Changes to an antibody Fv against a Burkholderiales antibiotic biosynthesis monooxygenase

The binder covers a mostly helical surface and an adjoining loop on antibiotic biosynthesis monooxygenase from Burkholderiales, a patch that mixes charged, polar and hydrophobic side chains. All structures and binding effects here are computed, not measured.

Target sequence: MPNASASDPAAPVFRVDKFVVPAEALPEVIAQIKRVHTILEKVPGCLRRRVLSQTGGAGEFNVINYIEWASADAIAAAVQLVQQQFEHEGFDPAAFMKQLGVRADMGFYSEV

Starting Fv: VH: QVQLQESGAELVRPGASVKLSCKASGYTFTNYRINWVKQRPGQGLEWIGNIRTSNGNTNYNQKFKDKATLTVDKSSNTAYIQLSSPTSEDSAVYYCTRAEFGSDYWGQGTTLTVSA VL: DIQLTQSPALMSASPGEKVTMTCSASSSIILIYWYQQKPRSSPKPWIYLTDNLASGVPARFSGSGSGTSYSLTISSMEAEDAATYYCQQYSGKSWTFGGGTKLELK

Co-folded model of the target and the binder:
Amino acid sequence: MPNASASDPAAPVFRVDKFVVPAEALPEVIAQIKRVHTILEKVPGCLRRRVLSQTGGAGEFNVINYIEWASADAIAAAVQLVQQQFEHEGFDPAAFMKQLGVRADMGFYSEV
Amino acid sequence: QVQLQESGAELVRPGASVKLSCKASGYTFTNYRINWVKQRPGQGLEWIGNIRTSNGNTNYNQKFKDKATLTVDKSSNTAYIQLSSPTSEDSAVYYCTRAEFGSDYWGQGTTLTVSA
Amino acid sequence: DIQLTQSPALMSASPGEKVTMTCSASSSIILIYWYQQKPRSSPKPWIYLTDNLASGVPARFSGSGSGTSYSLTISSMEAEDAATYYCQQYSGKSWTFGGGTKLELK
């Protein structure tokens, strides 16, 4: 029986962030996500990066940030780099989203 | 295009308080801190402090806590540094800067000369 | 507060020589940033996040290190590389600069 707290540290992990972005904020939000992707493209174990825009369907989320990681271990290094860069800039992502009226649902997933 | 435009050179007498400005353009001013950096002639860079432009909250290098006061005016996208009781030790170039990966933005620097 | 010590304070190199300068932290840090400054100019971002070249920086530059020991390397000195290089770190809501390494063309 698999341990509920254990995951295979070598298994791929998927980060999927879903956003409700007001139309007037779309360019600025997408640009900011792409800035973070530029940091991530240099991180070993960041396999794939996508910014997706809704083209149909009844779902409320109109922007998705999608990142594939080779393993959970790769994520920890990347989070430290992104956080350090944000702190160096004084950038506050929560304030940024609040000022623009963005709602977010952020998570990590494994293939089943 | 992000720009940080600093005020012109200042010549002051010792003790005469001075206020230098840094006007930002080309980005959303309230999303980033403004940092201030001092460089004396022939010397290295010293971080003075920063200010969160959205609310005015500051962090100071302990060395400058009683010397420098950082403020912002959000309506004009301008950051300020005020130096109290200047001495010859305060003669330097003062830079405002906003960090960004790959494209750090620095003002051109304001030269302050404190002469007797 | 973390202190950054750069070594050497002054060095020279001939065109084509490999150049390495160091930045030592008084306690462990996660990342370092490097700036290049020429006389009468503002500092320029040179290397960010320890080993990433800023926009427009020639590929002969590299950064490396972890913990308390970091370095900037030029694989083959060019005349335009003569400048002062500063390391910088961010922690505890504070920026800290090293004292600088002045690199001169020999």

Numbering runs sequentially along each chain and follows no antibody scheme. At the start, heavy-chain Phe101 in CDR-H3 lies against target Arg35, Thr38, Ile39 and Gln85, while both chains gather around target His88. Each design is built from the template, the best design so far, and compared with it.

1. With heavy-chain E100Q in place, predicted binding is stronger than for the template. This CDR-H3 position gives up a salt bridge to target Arg35, and the neutral glutamine only grazes target Arg35 and Glu89. Elsewhere, target Glu87 gains a salt bridge from heavy-chain Arg33 and a hydrogen bond from light-chain Tyr90, which may outweigh the loss. The change is carried forward.

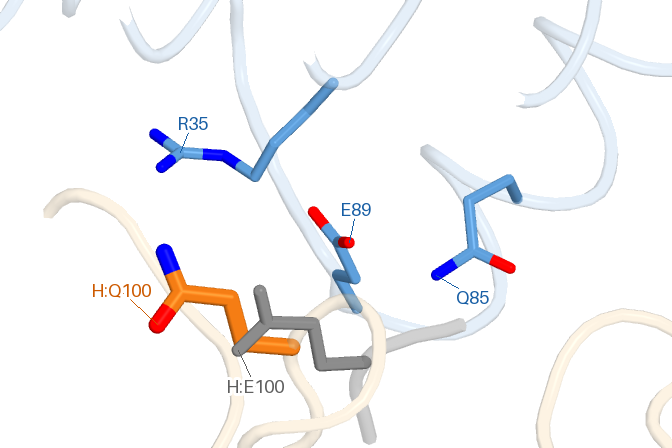
Heavy-chain E100Q, with the old side chain gray, the new one orange, and target Arg35, Gln85 and Glu89 blue. Throughout, dashed lines are the polar contacts of just the one model drawn; a bond that most other predictions lack is treated as absent in the text.

2. With heavy-chain R52L, computed binding comes out about equal to the template's. Arg52 in CDR-H2 hydrogen-bonds to the backbone of target Gly90, a residue that leucine merely brushes. A new contact between heavy-chain Phe101 and target Phe86 may compensate. The template stays.

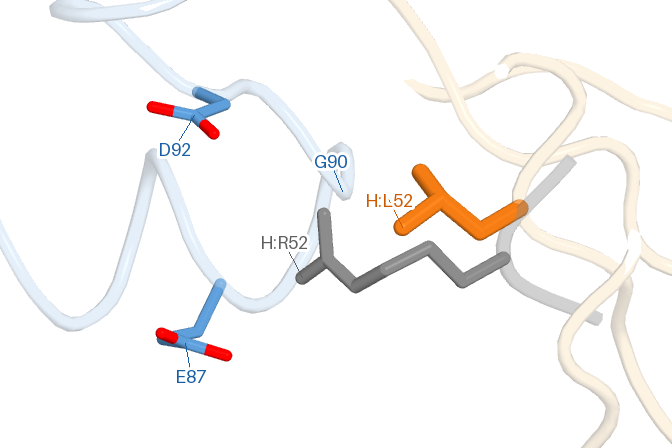
Heavy-chain R52L with target Glu87, Gly90 and Asp92.

3. The design with heavy-chain R52Y and F101R is expected to bind far less tightly than the template. Its placement on the target is unreliable, so new contacts cannot be read. In the template, Arg52 bonds to target Gly90, and Phe101 rests against target Arg35, Ile39, Gln85 and Glu89. A positive charge plausibly fits poorly beside Arg35 and Ile39, but neither change is isolated. Both are dropped.

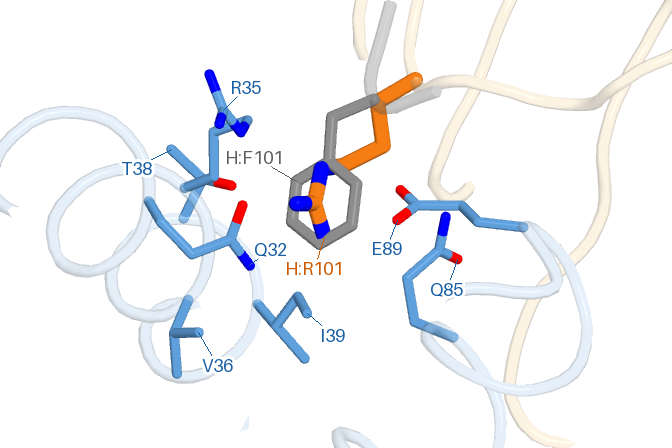
Heavy-chain F101R with target residues including Arg35, Ile39, Gln85 and Glu89.

4. With heavy-chain F101K and light-chain K93N in place, predicted binding is far weaker than for the template. No dependable arrangement of the complex emerges. Lys93 in CDR-L3 only skims target Glu87, whereas Phe101 is closely engaged, so the charge at 101 is the likelier cause, though the pairing leaves this unproven. Neither change is kept.

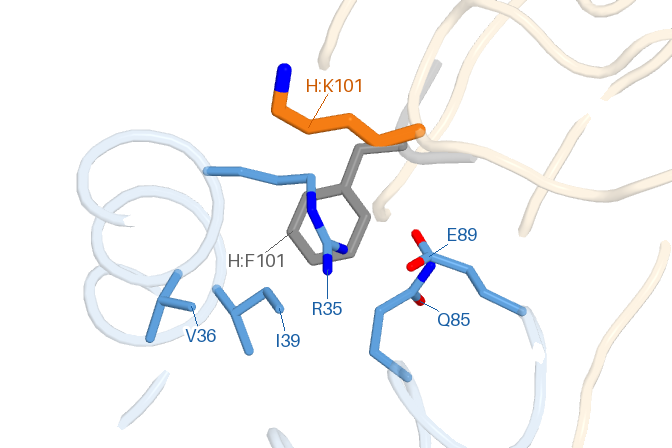
Heavy-chain F101K with target Arg35, Val36, Ile39, Gln85 and Glu89.

5. The heavy-chain R33Y design is predicted to bind more tightly than the template. This CDR-H1 position loses its salt bridge and hydrogen bond to target Glu87, but keeps its backbone pairing with target Glu89 and its contact with target Gly90. Tyrosine also lies against Glu89, and heavy-chain Phe101 reaches target Phe86. A broad ring may suit this stretch better than a flexible, charged side chain. The change joins the template.

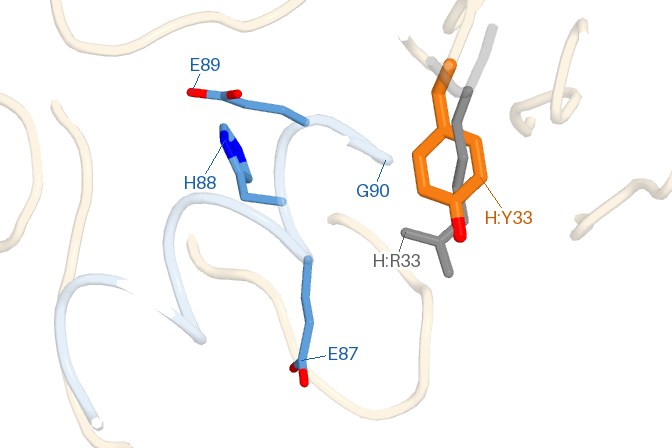
Heavy-chain R33Y with target Glu87, His88, Glu89 and Gly90.

6. With light-chain D51S in place, modelled binding is about the same as for the template. Asp51 in CDR-L2 has only a glancing contact with target Lys42, and serine makes no lasting contact, so little seems to be lost. Asp51 stays.

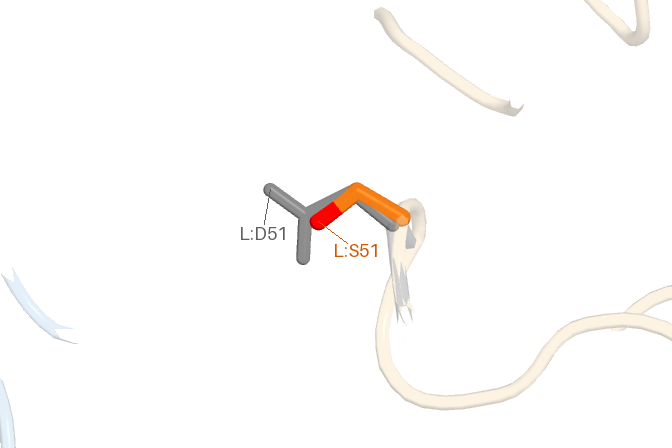
Light-chain D51S, with no target residue near enough to draw.

7. With heavy-chain R52D, computed binding comes out weaker than for the template. Aspartate loses the hydrogen bond to target Gly90, and heavy-chain Tyr33 no longer rests on target Glu89. Since leucine gives up the same bond without evident cost, the penalty may come from placing a negative charge near an acidic stretch of the target. Arg52 stays.

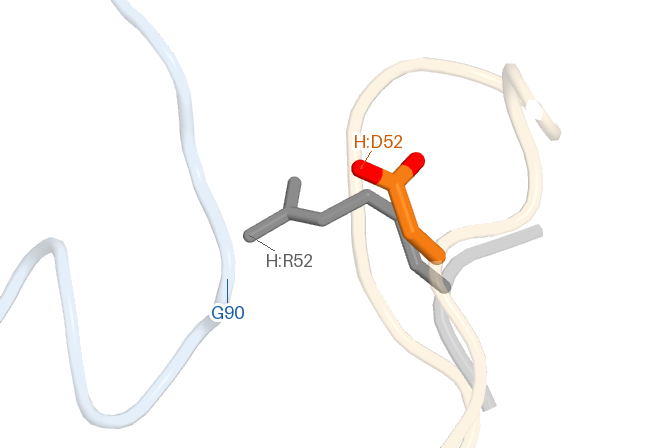
Heavy-chain R52D with target Gly90.

8. The heavy-chain A99D design is expected to bind far less tightly than the template. Ala99 in CDR-H3 fits against target His88 and Glu89, and with aspartate the binding geometry becomes uncertain. A larger, charged group probably crowds this spot and repels Glu89. The change is dropped.

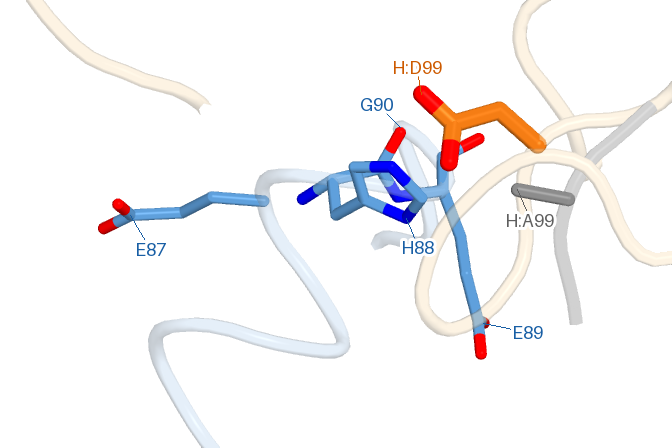
Heavy-chain A99D laid onto the earlier design's pose, with target Glu87, His88, Glu89 and Gly90.

9. With heavy-chain N31H in place, predicted binding is about the same as for the template. Both residues hydrogen-bond from CDR-H1 to target Gln99, while packing shifts from target Phe91 to Phe96, apparently an even trade. Asn31 stays.

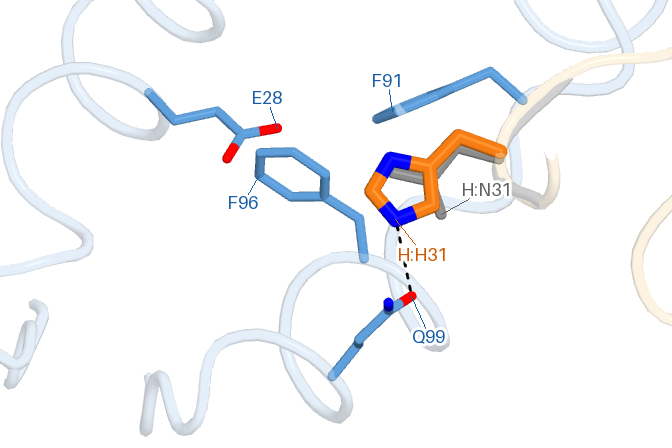
Heavy-chain N31H with target Glu28, Phe91, Phe96 and Gln99.

10. With heavy-chain Q100E, modelled binding comes out about equal to the template's. Glutamine by now lies against target Arg35 and Glu89, and glutamate exchanges that packing for the original Arg35 salt bridge. Reversing design 1 has no clear cost, perhaps because that gain relies on heavy-chain Arg33, since replaced. Gln100 stays.

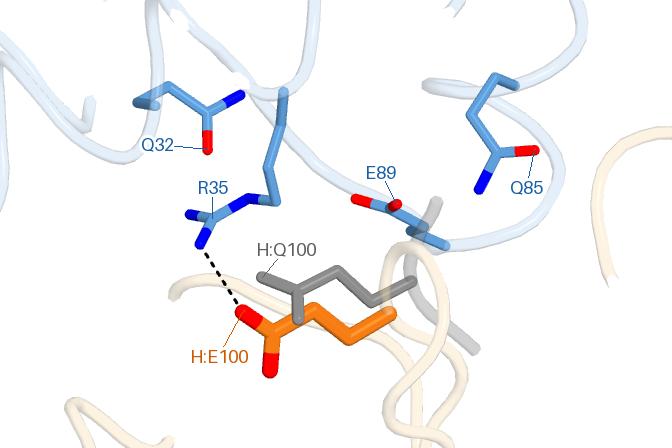
Heavy-chain Q100E with target Gln32, Arg35, Gln85 and Glu89.

11. The design with heavy-chain N31D and light-chain L49R is predicted to bind far less tightly than the template. Asn31 contacts target Phe91 and Gln99, and Leu49 in CDR-L2 contacts target Ile39 and Gln85. Their replacements cannot be placed reliably. Each brings a charge to a partly hydrophobic site, so either could be responsible. Both are dropped.

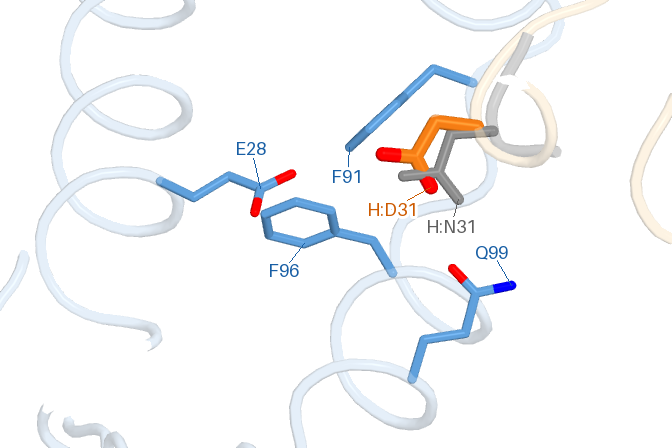
Heavy-chain N31D with target Glu28, Phe91, Phe96 and Gln99.

12. With heavy-chain F101L and light-chain Y33W in place, predicted binding is stronger than for the template. Leu101 keeps the backbone hydrogen bond to target Glu89 and the packing against target Ile39 and Gln85, and leans on Arg35 instead of Phe86 and Glu89. Trp33 in CDR-L1 only grazes target Gln85, losing tyrosine's hydrogen bond there and its contact with target His88. Light-chain Leu49 also loses its Gln85 contact, and light-chain Gln88 its bond to His88. However, target Glu87 gains a hydrogen bond and packing from heavy-chain Tyr33 and a salt bridge from heavy-chain Arg52. The benefit may lie in this wider rearrangement and cannot be assigned to either change alone. Both are carried forward.

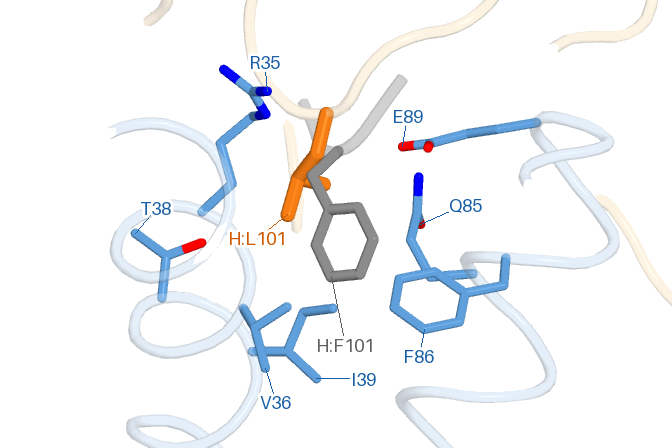
Heavy-chain F101L with target residues including Arg35, Ile39, Gln85, Phe86 and Glu89.

13. With light-chain Y90F, computed binding comes out about equal to the template's. This CDR-L3 position loses its hydrogen bonding to target Gln85, still meets target His88, and trades packing against target Gln84 for a backbone hydrogen bond. The hydroxyl appears dispensable. Tyr90 stays.

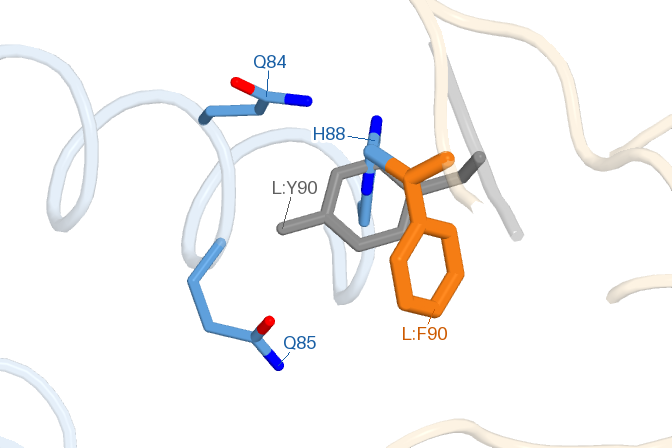
Light-chain Y90F with target Gln84, Gln85 and His88.

14. The design with light-chain D51I and N52D is expected to bind far less tightly than the template. In the template, target Lys42 now takes a salt bridge from Asp51 and a hydrogen bond from Asn52. After the changes, Ile51 rests against it and Asp52 supplies the bridge, which hardly explains so large a drop. The light chain may shift, since its Leu49, Tyr90 and Lys93 lose packing against target Thr38, Gln84 and Glu87, respectively. Neither change is kept.

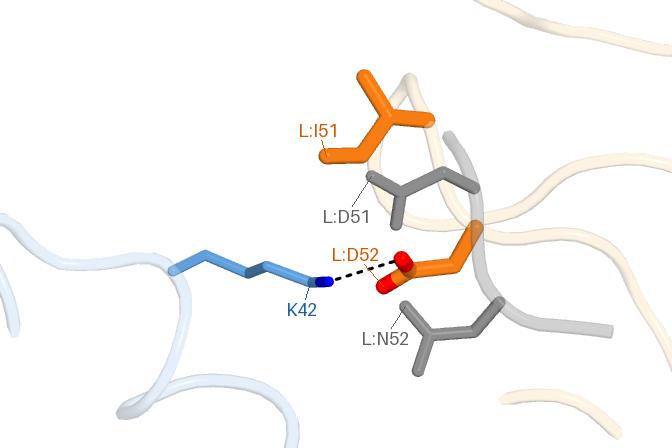
Light-chain D51I and N52D with target Lys42.

15. With light-chain L31H in place, predicted binding is about the same as for the template. This CDR-L1 position swaps a faint contact with target Leu81 for packing against target Lys42. Heavy-chain Tyr33 gains contact with target His88 while light-chain Tyr90 loses target Gln84, and the effects seem to cancel. Leu31 stays.

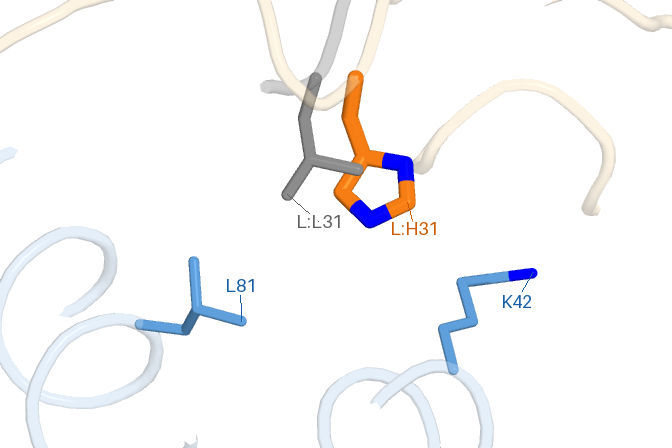
Light-chain L31H with target Lys42 and Leu81.

The best overall is design 12, carrying heavy-chain R33Y, E100Q and F101L and light-chain Y33W. Its predicted binding is far stronger than the starting Fv's, and its interface is modelled with confidence.

Final Fv: VH: QVQLQESGAELVRPGASVKLSCKASGYTFTNYYINWVKQRPGQGLEWIGNIRTSNGNTNYNQKFKDKATLTVDKSSNTAYIQLSSPTSEDSAVYYCTRAQLGSDYWGQGTTLTVSA VL: DIQLTQSPALMSASPGEKVTMTCSASSSIILIWWYQQKPRSSPKPWIYLTDNLASGVPARFSGSGSGTSYSLTISSMEAEDAATYYCQQYSGKSWTFGGGTKLELK

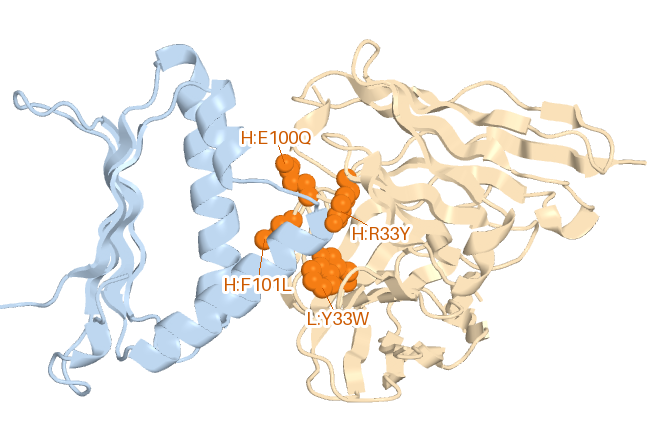
The whole final complex, with the target pale blue, the binder pale orange and side chains that differ from the start as orange spheres.

The predictions favor a binder that fits closely around target Glu87 to Gly90, with tyrosine at heavy-chain 33, small alanine at heavy-chain 99, and the rings of light-chain Tyr90 (or phenylalanine) and Trp95 against target His88. Heavy-chain Arg52 pairs with target Glu87, although leucine does as well in an earlier template. Beside target Arg35 and Ile39, they favor a hydrophobic residue at heavy-chain 101, with leucine doing best when paired with light-chain Trp33. Heavy-chain 100 accepts glutamine or glutamate once heavy-chain Tyr33 is present. Around target Lys42, the favored arrangement is hydrophobic light-chain Leu49 with polar Asp51 and Asn52.

The predictions disfavor aspartate at heavy-chain 52 and especially 99. On the less direct evidence of paired changes, they also argue against positive charge at heavy-chain 101, heavy-chain N31D with light-chain L49R, and light-chain D51I with N52D.